Student: Here is the starting design, an 83-residue minibinder: SSYTAYINLDDPNNPFAYVEDHELAPRGITVRMELREDPRTGRVRARLIVRDRSGRVLRVRESDYVDSVDEAYAILMRMRRRV

Its target is a T9SS sorting signal type C domain-containing protein from Flavobacterium sp. Root420: MKDKTIKVTSAKENIKEVTIFDISGKMIYTKTKVNSSELHLSNLQSGNQVLLAKVTLENDYVVTKKVLFQ

In silico complex, binder last:
Amino acid sequence: MKDKTIKVTSAKENIKEVTIFDISGKMIYTKTKVNSSELHLSNLQSGNQVLLAKVTLENDYVVTKKVLFQ
Amino acid sequence: SSYTAYINLDDPNNPFAYVEDHELAPRGITVRMELREDPRTGRVRARLIVRDRSGRVLRVRESDYVDSVDEAYAILMRMRRRV
């Protein structure tokens, strides 16, 4: 199984929370109280090629990004 | 790790992370794979960048904008297979 890494960075606000969902909507990862401008997620145990990343910033803005692995 | 996805929260116009594919690192190259959405039309373009060990760009391939994410992704995978 190939390991998948996600690197999240924010220049303006610190990251509060990151949640990763698969295409079925299942939460496969969550981290609260990140308290940093970056977060590195490694060793994600997913066979799915498509993931959704929901990132909540300290000002409570929410950013969603689609991640398409091969 | 063969794949690294990068989520840059300072790029609000692109709903996609980009991915670096490291499977060809033994051959001295890294492949960056991108999807980009045109904010005016919602159409999607594939882009592939091949770099050597020093970070020098060896090749860039871009598709036309297409109507669906699935089509753009299929184009991106065809570009990848030709590297």

How do they sit together?

Tutor: The binder's first strand pairs, backbone to backbone, with the target's stretch from D3 to T9. A binder loop runs along target K65 to V67, and a helix meets target L68 to Q70. All structures and binding effects here are predicted rather than measured. Each round mutates the baseline, the best design so far, which is replaced only when a variant beats it.

Student: The first round is R80T, at a binder helix position with no steady target contact. Will it let the binder engage more strongly?

Tutor: No, less strongly, by prediction, and no reliable pose emerges. The contacts don't explain this, though threonine generally suits helices less well than arginine.

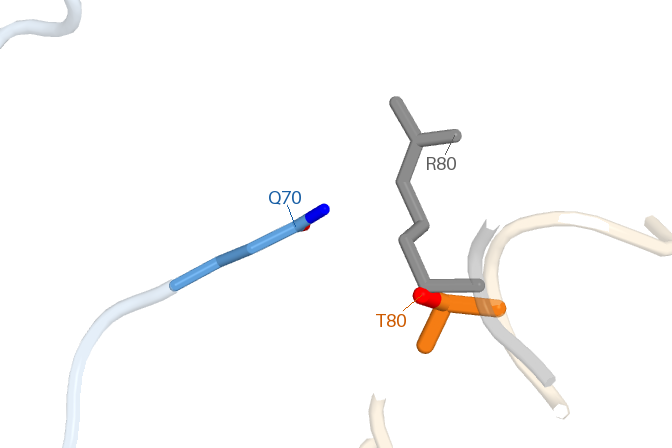
R80T near target Q70, with the old side chain gray, the new one orange and target residues blue. Each close-up shows one of several predicted models, with close polar atoms joined by dashes; the text goes by what most predictions agree on, which may be fewer bonds.

Student: Y3S changes the first strand, where tyrosine packs against target K2, F69 and Q70 and hydrogen-bonds to Q70 and the T5 backbone. Is this variant worse at binding?

Tutor: No, it's predicted to be better, and becomes the baseline. Serine keeps the T5 pairing and F69 contact and adds backbone pairing with target D3, as does binder S1. Binder D21 and R80 now hydrogen-bond to target Q70. Removing the ring probably lets these partners settle together.

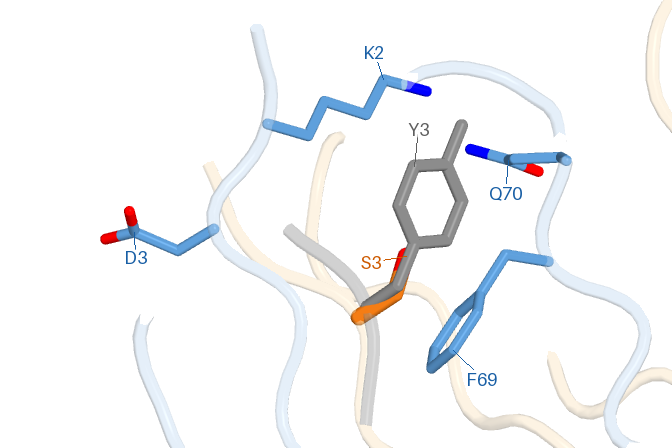
Y3S with target K2, D3, F69 and Q70.

Student: Next come Y6D, L35I and D52S. Y6 rests on target K7, L35 on target L68, and D52 has no steady contact. Which binds more tightly, variant or baseline?

Tutor: The baseline, by a wide predicted margin; the variant has no dependable pose. Aspartate is a poor strand former, but no single mutation can be blamed.

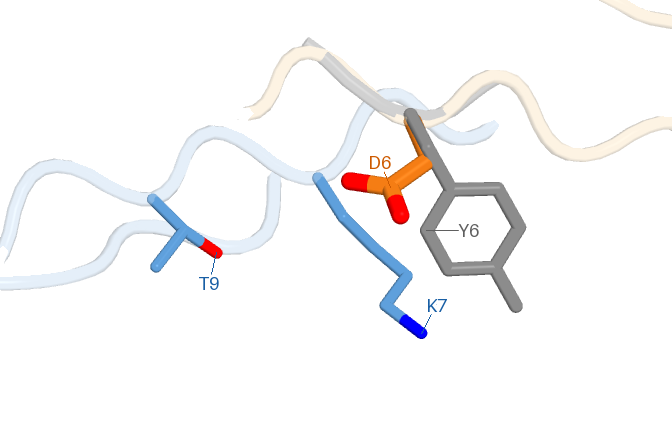
Y6D with target K7 and T9.

Student: Will Y6F, E23D and Y73L strengthen binding? Y6 touches target K7, E23 forms a salt bridge with target K2, and Y73 packs on target L68 and hydrogen-bonds to the F69 backbone.

Tutor: No, predicted binding is far weaker, with no trustworthy placement. Two hydroxyls vanish and an acid shortens, so several polar interactions could suffer together.

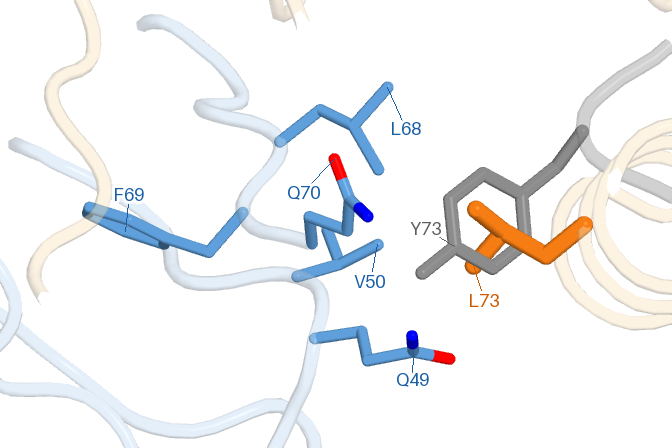
Y73L with target Q49, V50, L68, F69 and Q70.

Student: Is a variant with S2N, P15F and V19H worse? S2 touches target D3, P15 makes a backbone bond with target K66, and V19 lies against target F69.

Tutor: Yes, far worse in the prediction, and its pose is uncertain. Losing proline may loosen the loop, or histidine may fit badly beside F69; the round cannot separate these.

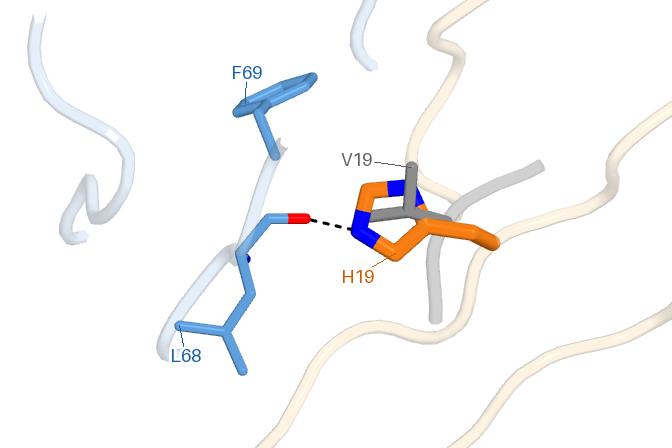
V19H with target L68 and F69.

Student: Now S3Y, A5F and L9D. S3 and A5 pair with the target strand and touch its F69. L9 pairs with target T9 and packs against V8, S10, I15, V55 and V63. Which is tighter, variant or baseline?

Tutor: The baseline is predicted to be much tighter, and the variant finds no convincing pose. It restores the less favored tyrosine, adds another ring near F69 and puts charge into a largely nonpolar patch. Any could contribute.

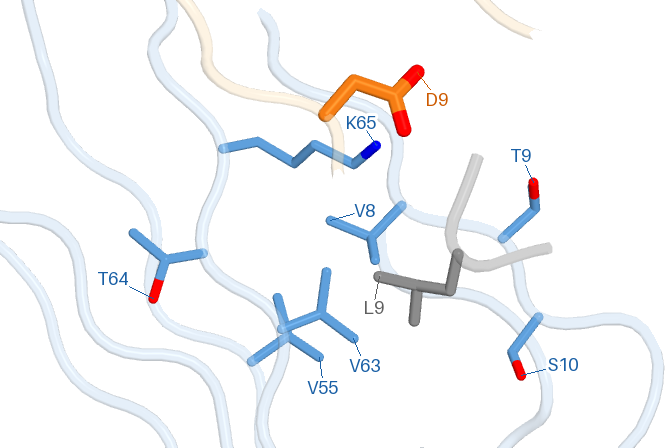
L9D laid onto the earlier design's pose, with target V8, T9, S10, V55, V63 and K65.

Student: D21, on the binder's second strand, hydrogen-bonds to target Q70. Will D21L improve engagement?

Tutor: No, computed binding falls sharply, leaving no reliable pose. Leucine's side chain cannot hydrogen-bond and probably suits this polar spot poorly.

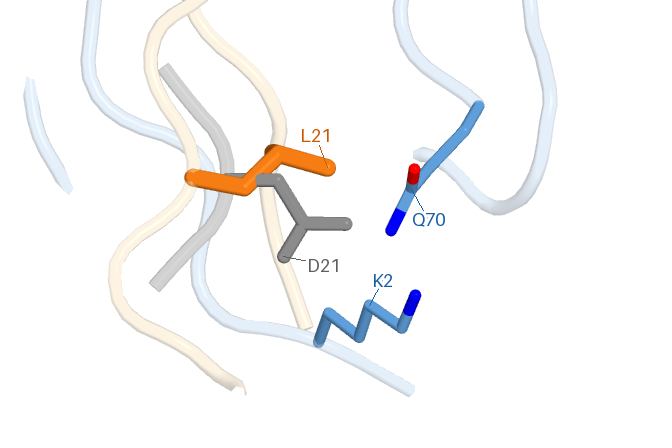
D21L laid onto the earlier design's pose, with target K2 and Q70.

Student: Consider S2D, A17L and M33Y. S2 touches target D3, A17 pairs with target K66 and packs on V67, and M33 grazes target Q70. Is this variant worse?

Tutor: Yes, much worse by prediction, with its placement unresolved. An acid beside target D3 could be repelled, and the two larger side chains could crowd their surroundings.

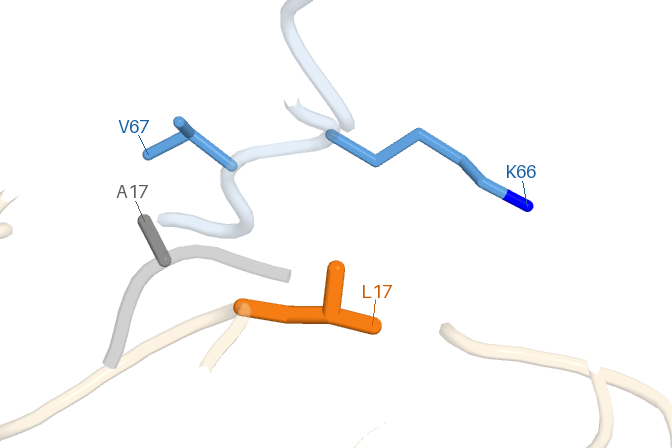
A17L with target K66 and V67.

Student: What about I7Y, L35I and R80K against the baseline? I7 pairs with target K7 and T9 and packs against I6, V8 and K65. L35 touches target L68, and R80 hydrogen-bonds to target Q70.

Tutor: The baseline is expected to bind far more tightly; the variant lacks a credible pose. Tyrosine may be too large for isoleucine's place, though that mutation isn't isolated.

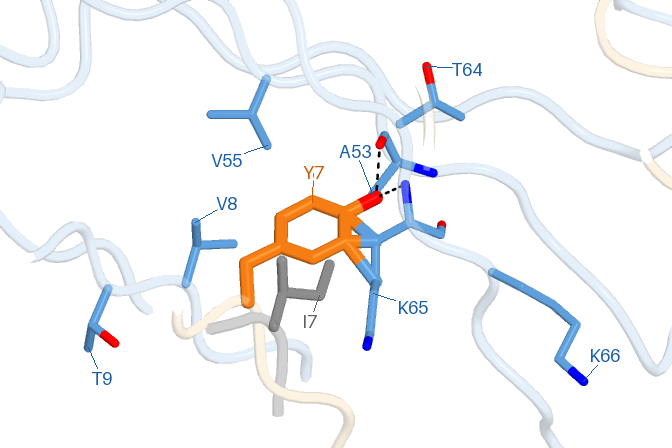
I7Y with target V8, T9, A53, V55 and K65.

Student: L9N comes alone, at the loop leucine resting on target V8, V55 and V63, among others. Will the binder hold more strongly?

Tutor: No, far less strongly in the model, with no settled pose. Asparagine is near leucine's size but polar, suggesting this patch wants a hydrophobic partner.

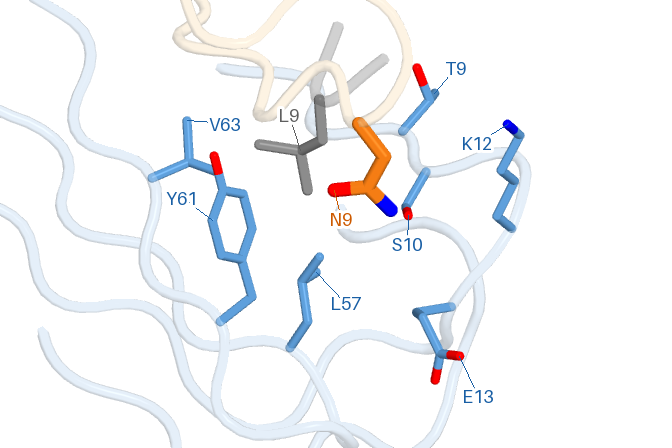
L9N laid onto the earlier design's pose, with target T9, S10, L57 and V63.

Student: Loop residue N14 hydrogen-bonds through its backbone to target K65. Is the N14Q variant worse?

Tutor: Yes, it's predicted to be far worse, and can't be placed confidently. Glutamine could make the same backbone bond, so the contacts don't explain the loss.

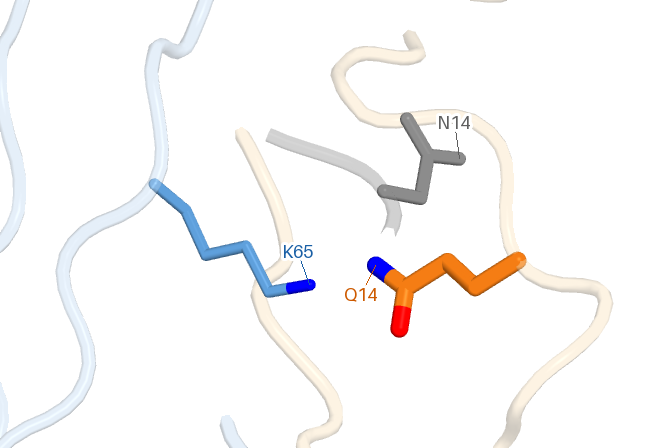
N14Q laid onto the earlier design's pose, with target K65.

Student: M33, on the third strand, only brushes target Q70. Which binds more tightly, M33P or the baseline?

Tutor: The baseline, by a large computed margin, with no clear pose for the variant. Proline lacks the backbone NH used in strand pairing, so it may disturb the binder's own sheet.

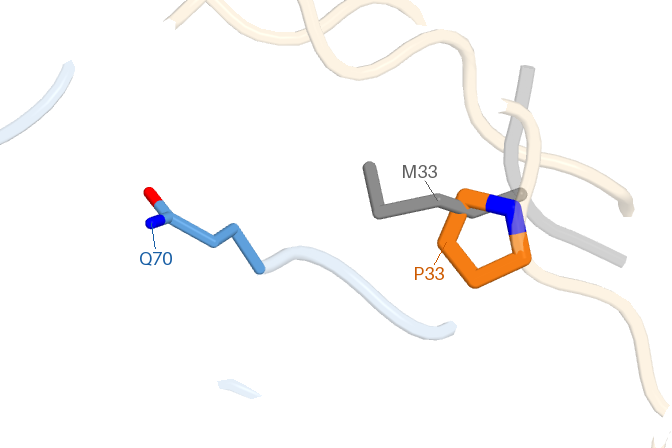
M33P with target Q70.

Student: Will D21W, replacing the aspartate bonded to target Q70, give stronger binding?

Tutor: No, predicted binding is weaker. Tryptophan makes no steady target contact. Binder L9 gains target L57, but S1 and S2 lose target D3, and E23 loses its salt bridge to target K2. As with leucine, losing the small polar group seems to unsettle this end.

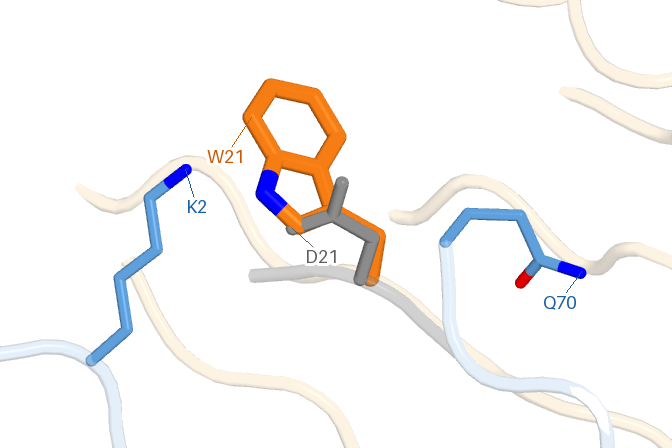
D21W with target K2 and Q70.

Student: R80K now comes alone, at the arginine that hydrogen-bonds to target Q70. Is it worse?

Tutor: No, they're comparable in the prediction, so the baseline stays. Lysine packs on Q70 without the hydrogen bond and brings like charge near target K2, while binder L9 gains target L57. Given the threonine result, a long, helix-friendly side chain may matter more than that bond.

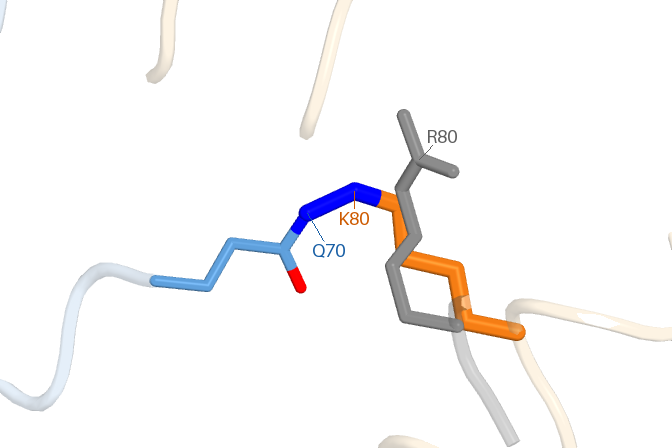
R80K with target Q70.

Student: Loop residue E23 forms the salt bridge with target K2. How does E23H compare with the baseline?

Tutor: The baseline is predicted to bind much more tightly, and the variant's pose is unreliable. Histidine is shorter and mostly neutral, so it probably cannot replace glutamate's attraction to lysine.

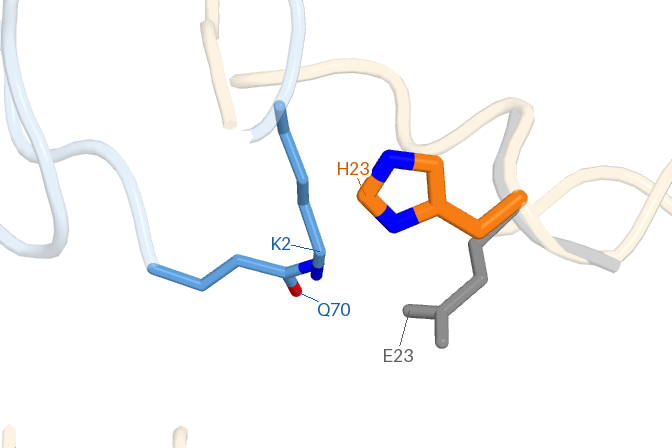
E23H laid onto the earlier design's pose, with target K2 and Q70.

Student: N14M, F16Y and A17P share a loop. N14's backbone bonds to target K65, F16 packs on target K66 and L68, and A17 pairs with K66 and touches V67. Will they strengthen engagement?

Tutor: Yes, predicted binding is far stronger, making this the baseline. M14 and Y16 have no steady target contacts, while P17 packs against target K65 and V67. Binder P15's backbone now bonds to K65, and D11's no longer does. Binder D10 gains target S10 and the K12 backbone, while L9 loses packing on target V8 and T9. Proline may hold the loop in a better-fitting shape, but the credit belongs to the trio.

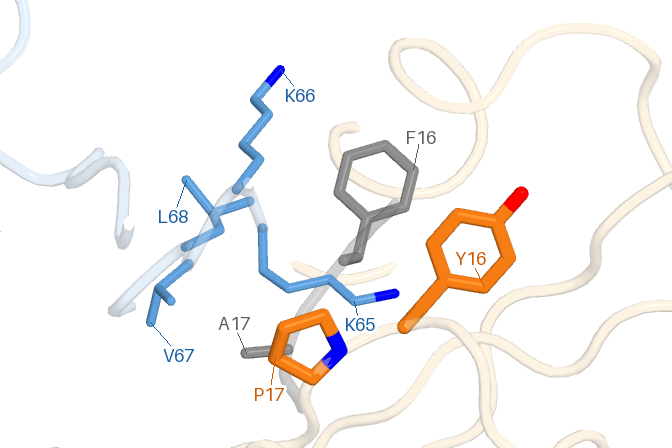
A17P and F16Y with target K65, K66, V67 and L68.

Student: Y6 still lies against target K7. Is the Y6L variant worse?

Tutor: Yes, far worse by prediction, with no dependable pose. A flat ring may support lysine's long side chain better. Phenylalanine appeared only alongside other mutations, so the hydroxyl's role remains open.

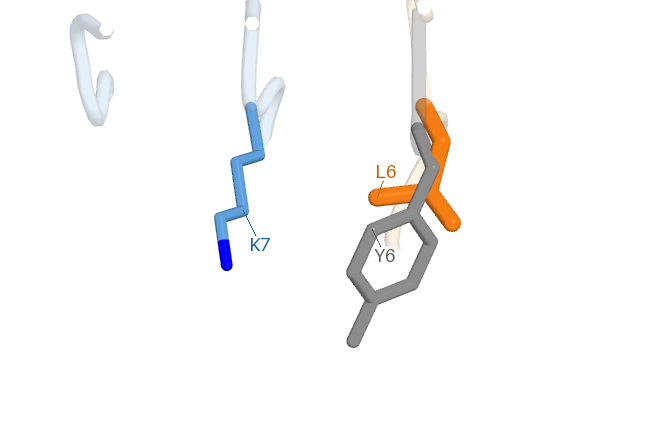
Y6L with target K7.

Student: Take S3H, D10Y and V19K. S3 pairs with target D3 and T5 and touches F69. D10 contacts target S10 and bonds to the A11 and K12 backbone. V19 grazes target L68 and F69. Variant or baseline?

Tutor: The baseline is expected to be far tighter; the variant has no convincing placement. Bulk at position 3, loss of aspartate's bonds and charge near nonpolar residues are all possible causes.

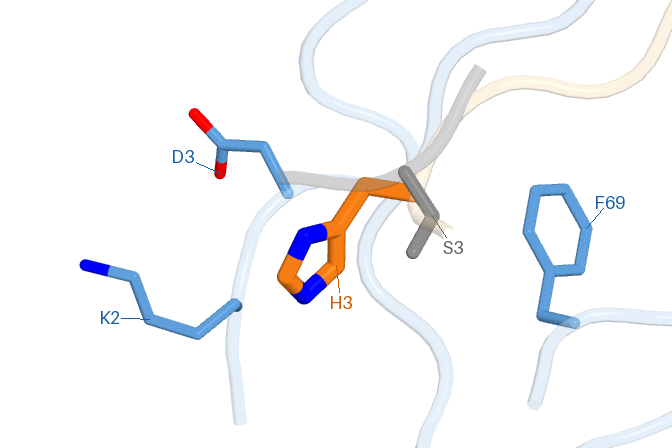
S3H with target K2, D3 and F69.

Student: L9 pairs with target T9 and packs on S10, V55 and V63. Will L9G make binding stronger?

Tutor: No, much weaker in the model, without a reliable pose. Glycine leaves the patch uncovered and loosens the backbone. Like the polar replacements, it suggests that leucine's hydrophobic bulk matters.

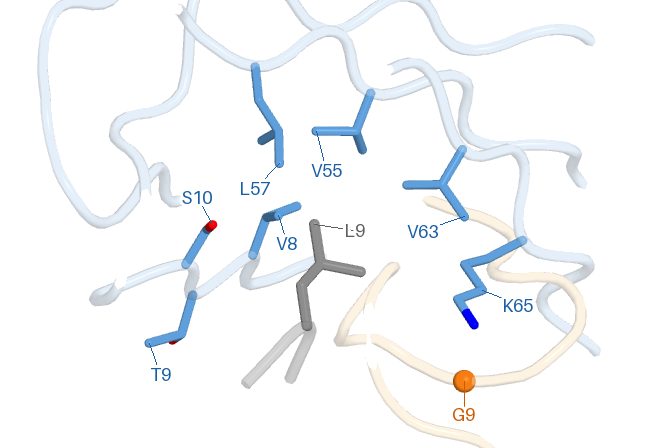
L9G laid onto the earlier design's pose, with target V8, T9, S10, V55, L57 and V63.

Student: Which design comes out best overall?

Tutor: The one carrying Y3S, N14M, F16Y and A17P, with a confidently modelled interface and far better predicted binding than the start: SSSTAYINLDDPNMPYPYVEDHELAPRGITVRMELREDPRTGRVRARLIVRDRSGRVLRVRESDYVDSVDEAYAILMRMRRRV

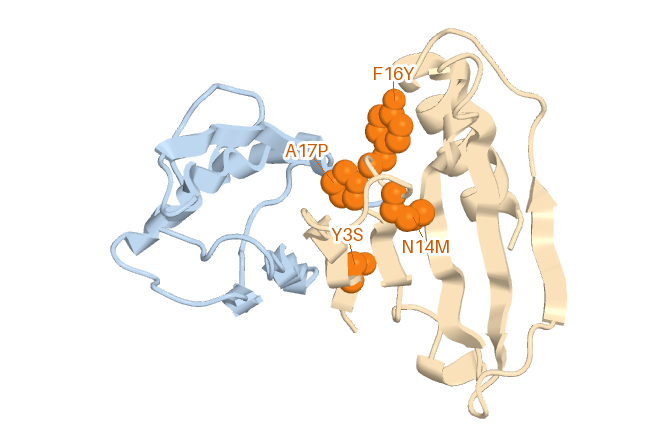
The whole final complex, target pale blue and binder pale orange, with side chains that differ from the start as orange spheres.

Student: So what does this target want from a binder?

Tutor: The predictions favor a strand, binder positions 3 to 7, that pairs with target D3 to T9, with small serine at 3 and tyrosine at 6 over target K7. I7 covers target V8 and K65, and hydrophobic L9 covers target V55 and V63. Binder D10 bonds to the adjoining target loop, and the M14, Y16, P17 combination sets proline against target K65 and V67.

They also favor acids facing lysines, binder E23 at target K2 and binder D70 at target K66. On the helix, Y73 and M77 cover target L68, and arginine at 80 reaches target Q70, as lysine did comparably. Aspartate is preferred at 21, although the final model shows no steady contact there.

They disfavor tyrosine at 3, leucine at 6, polar residues or glycine at 9, glutamine at 14, large hydrophobic residues at 21, histidine at 23, proline at 33 and threonine at 80. Mutations seen only in groups remain individually unresolved.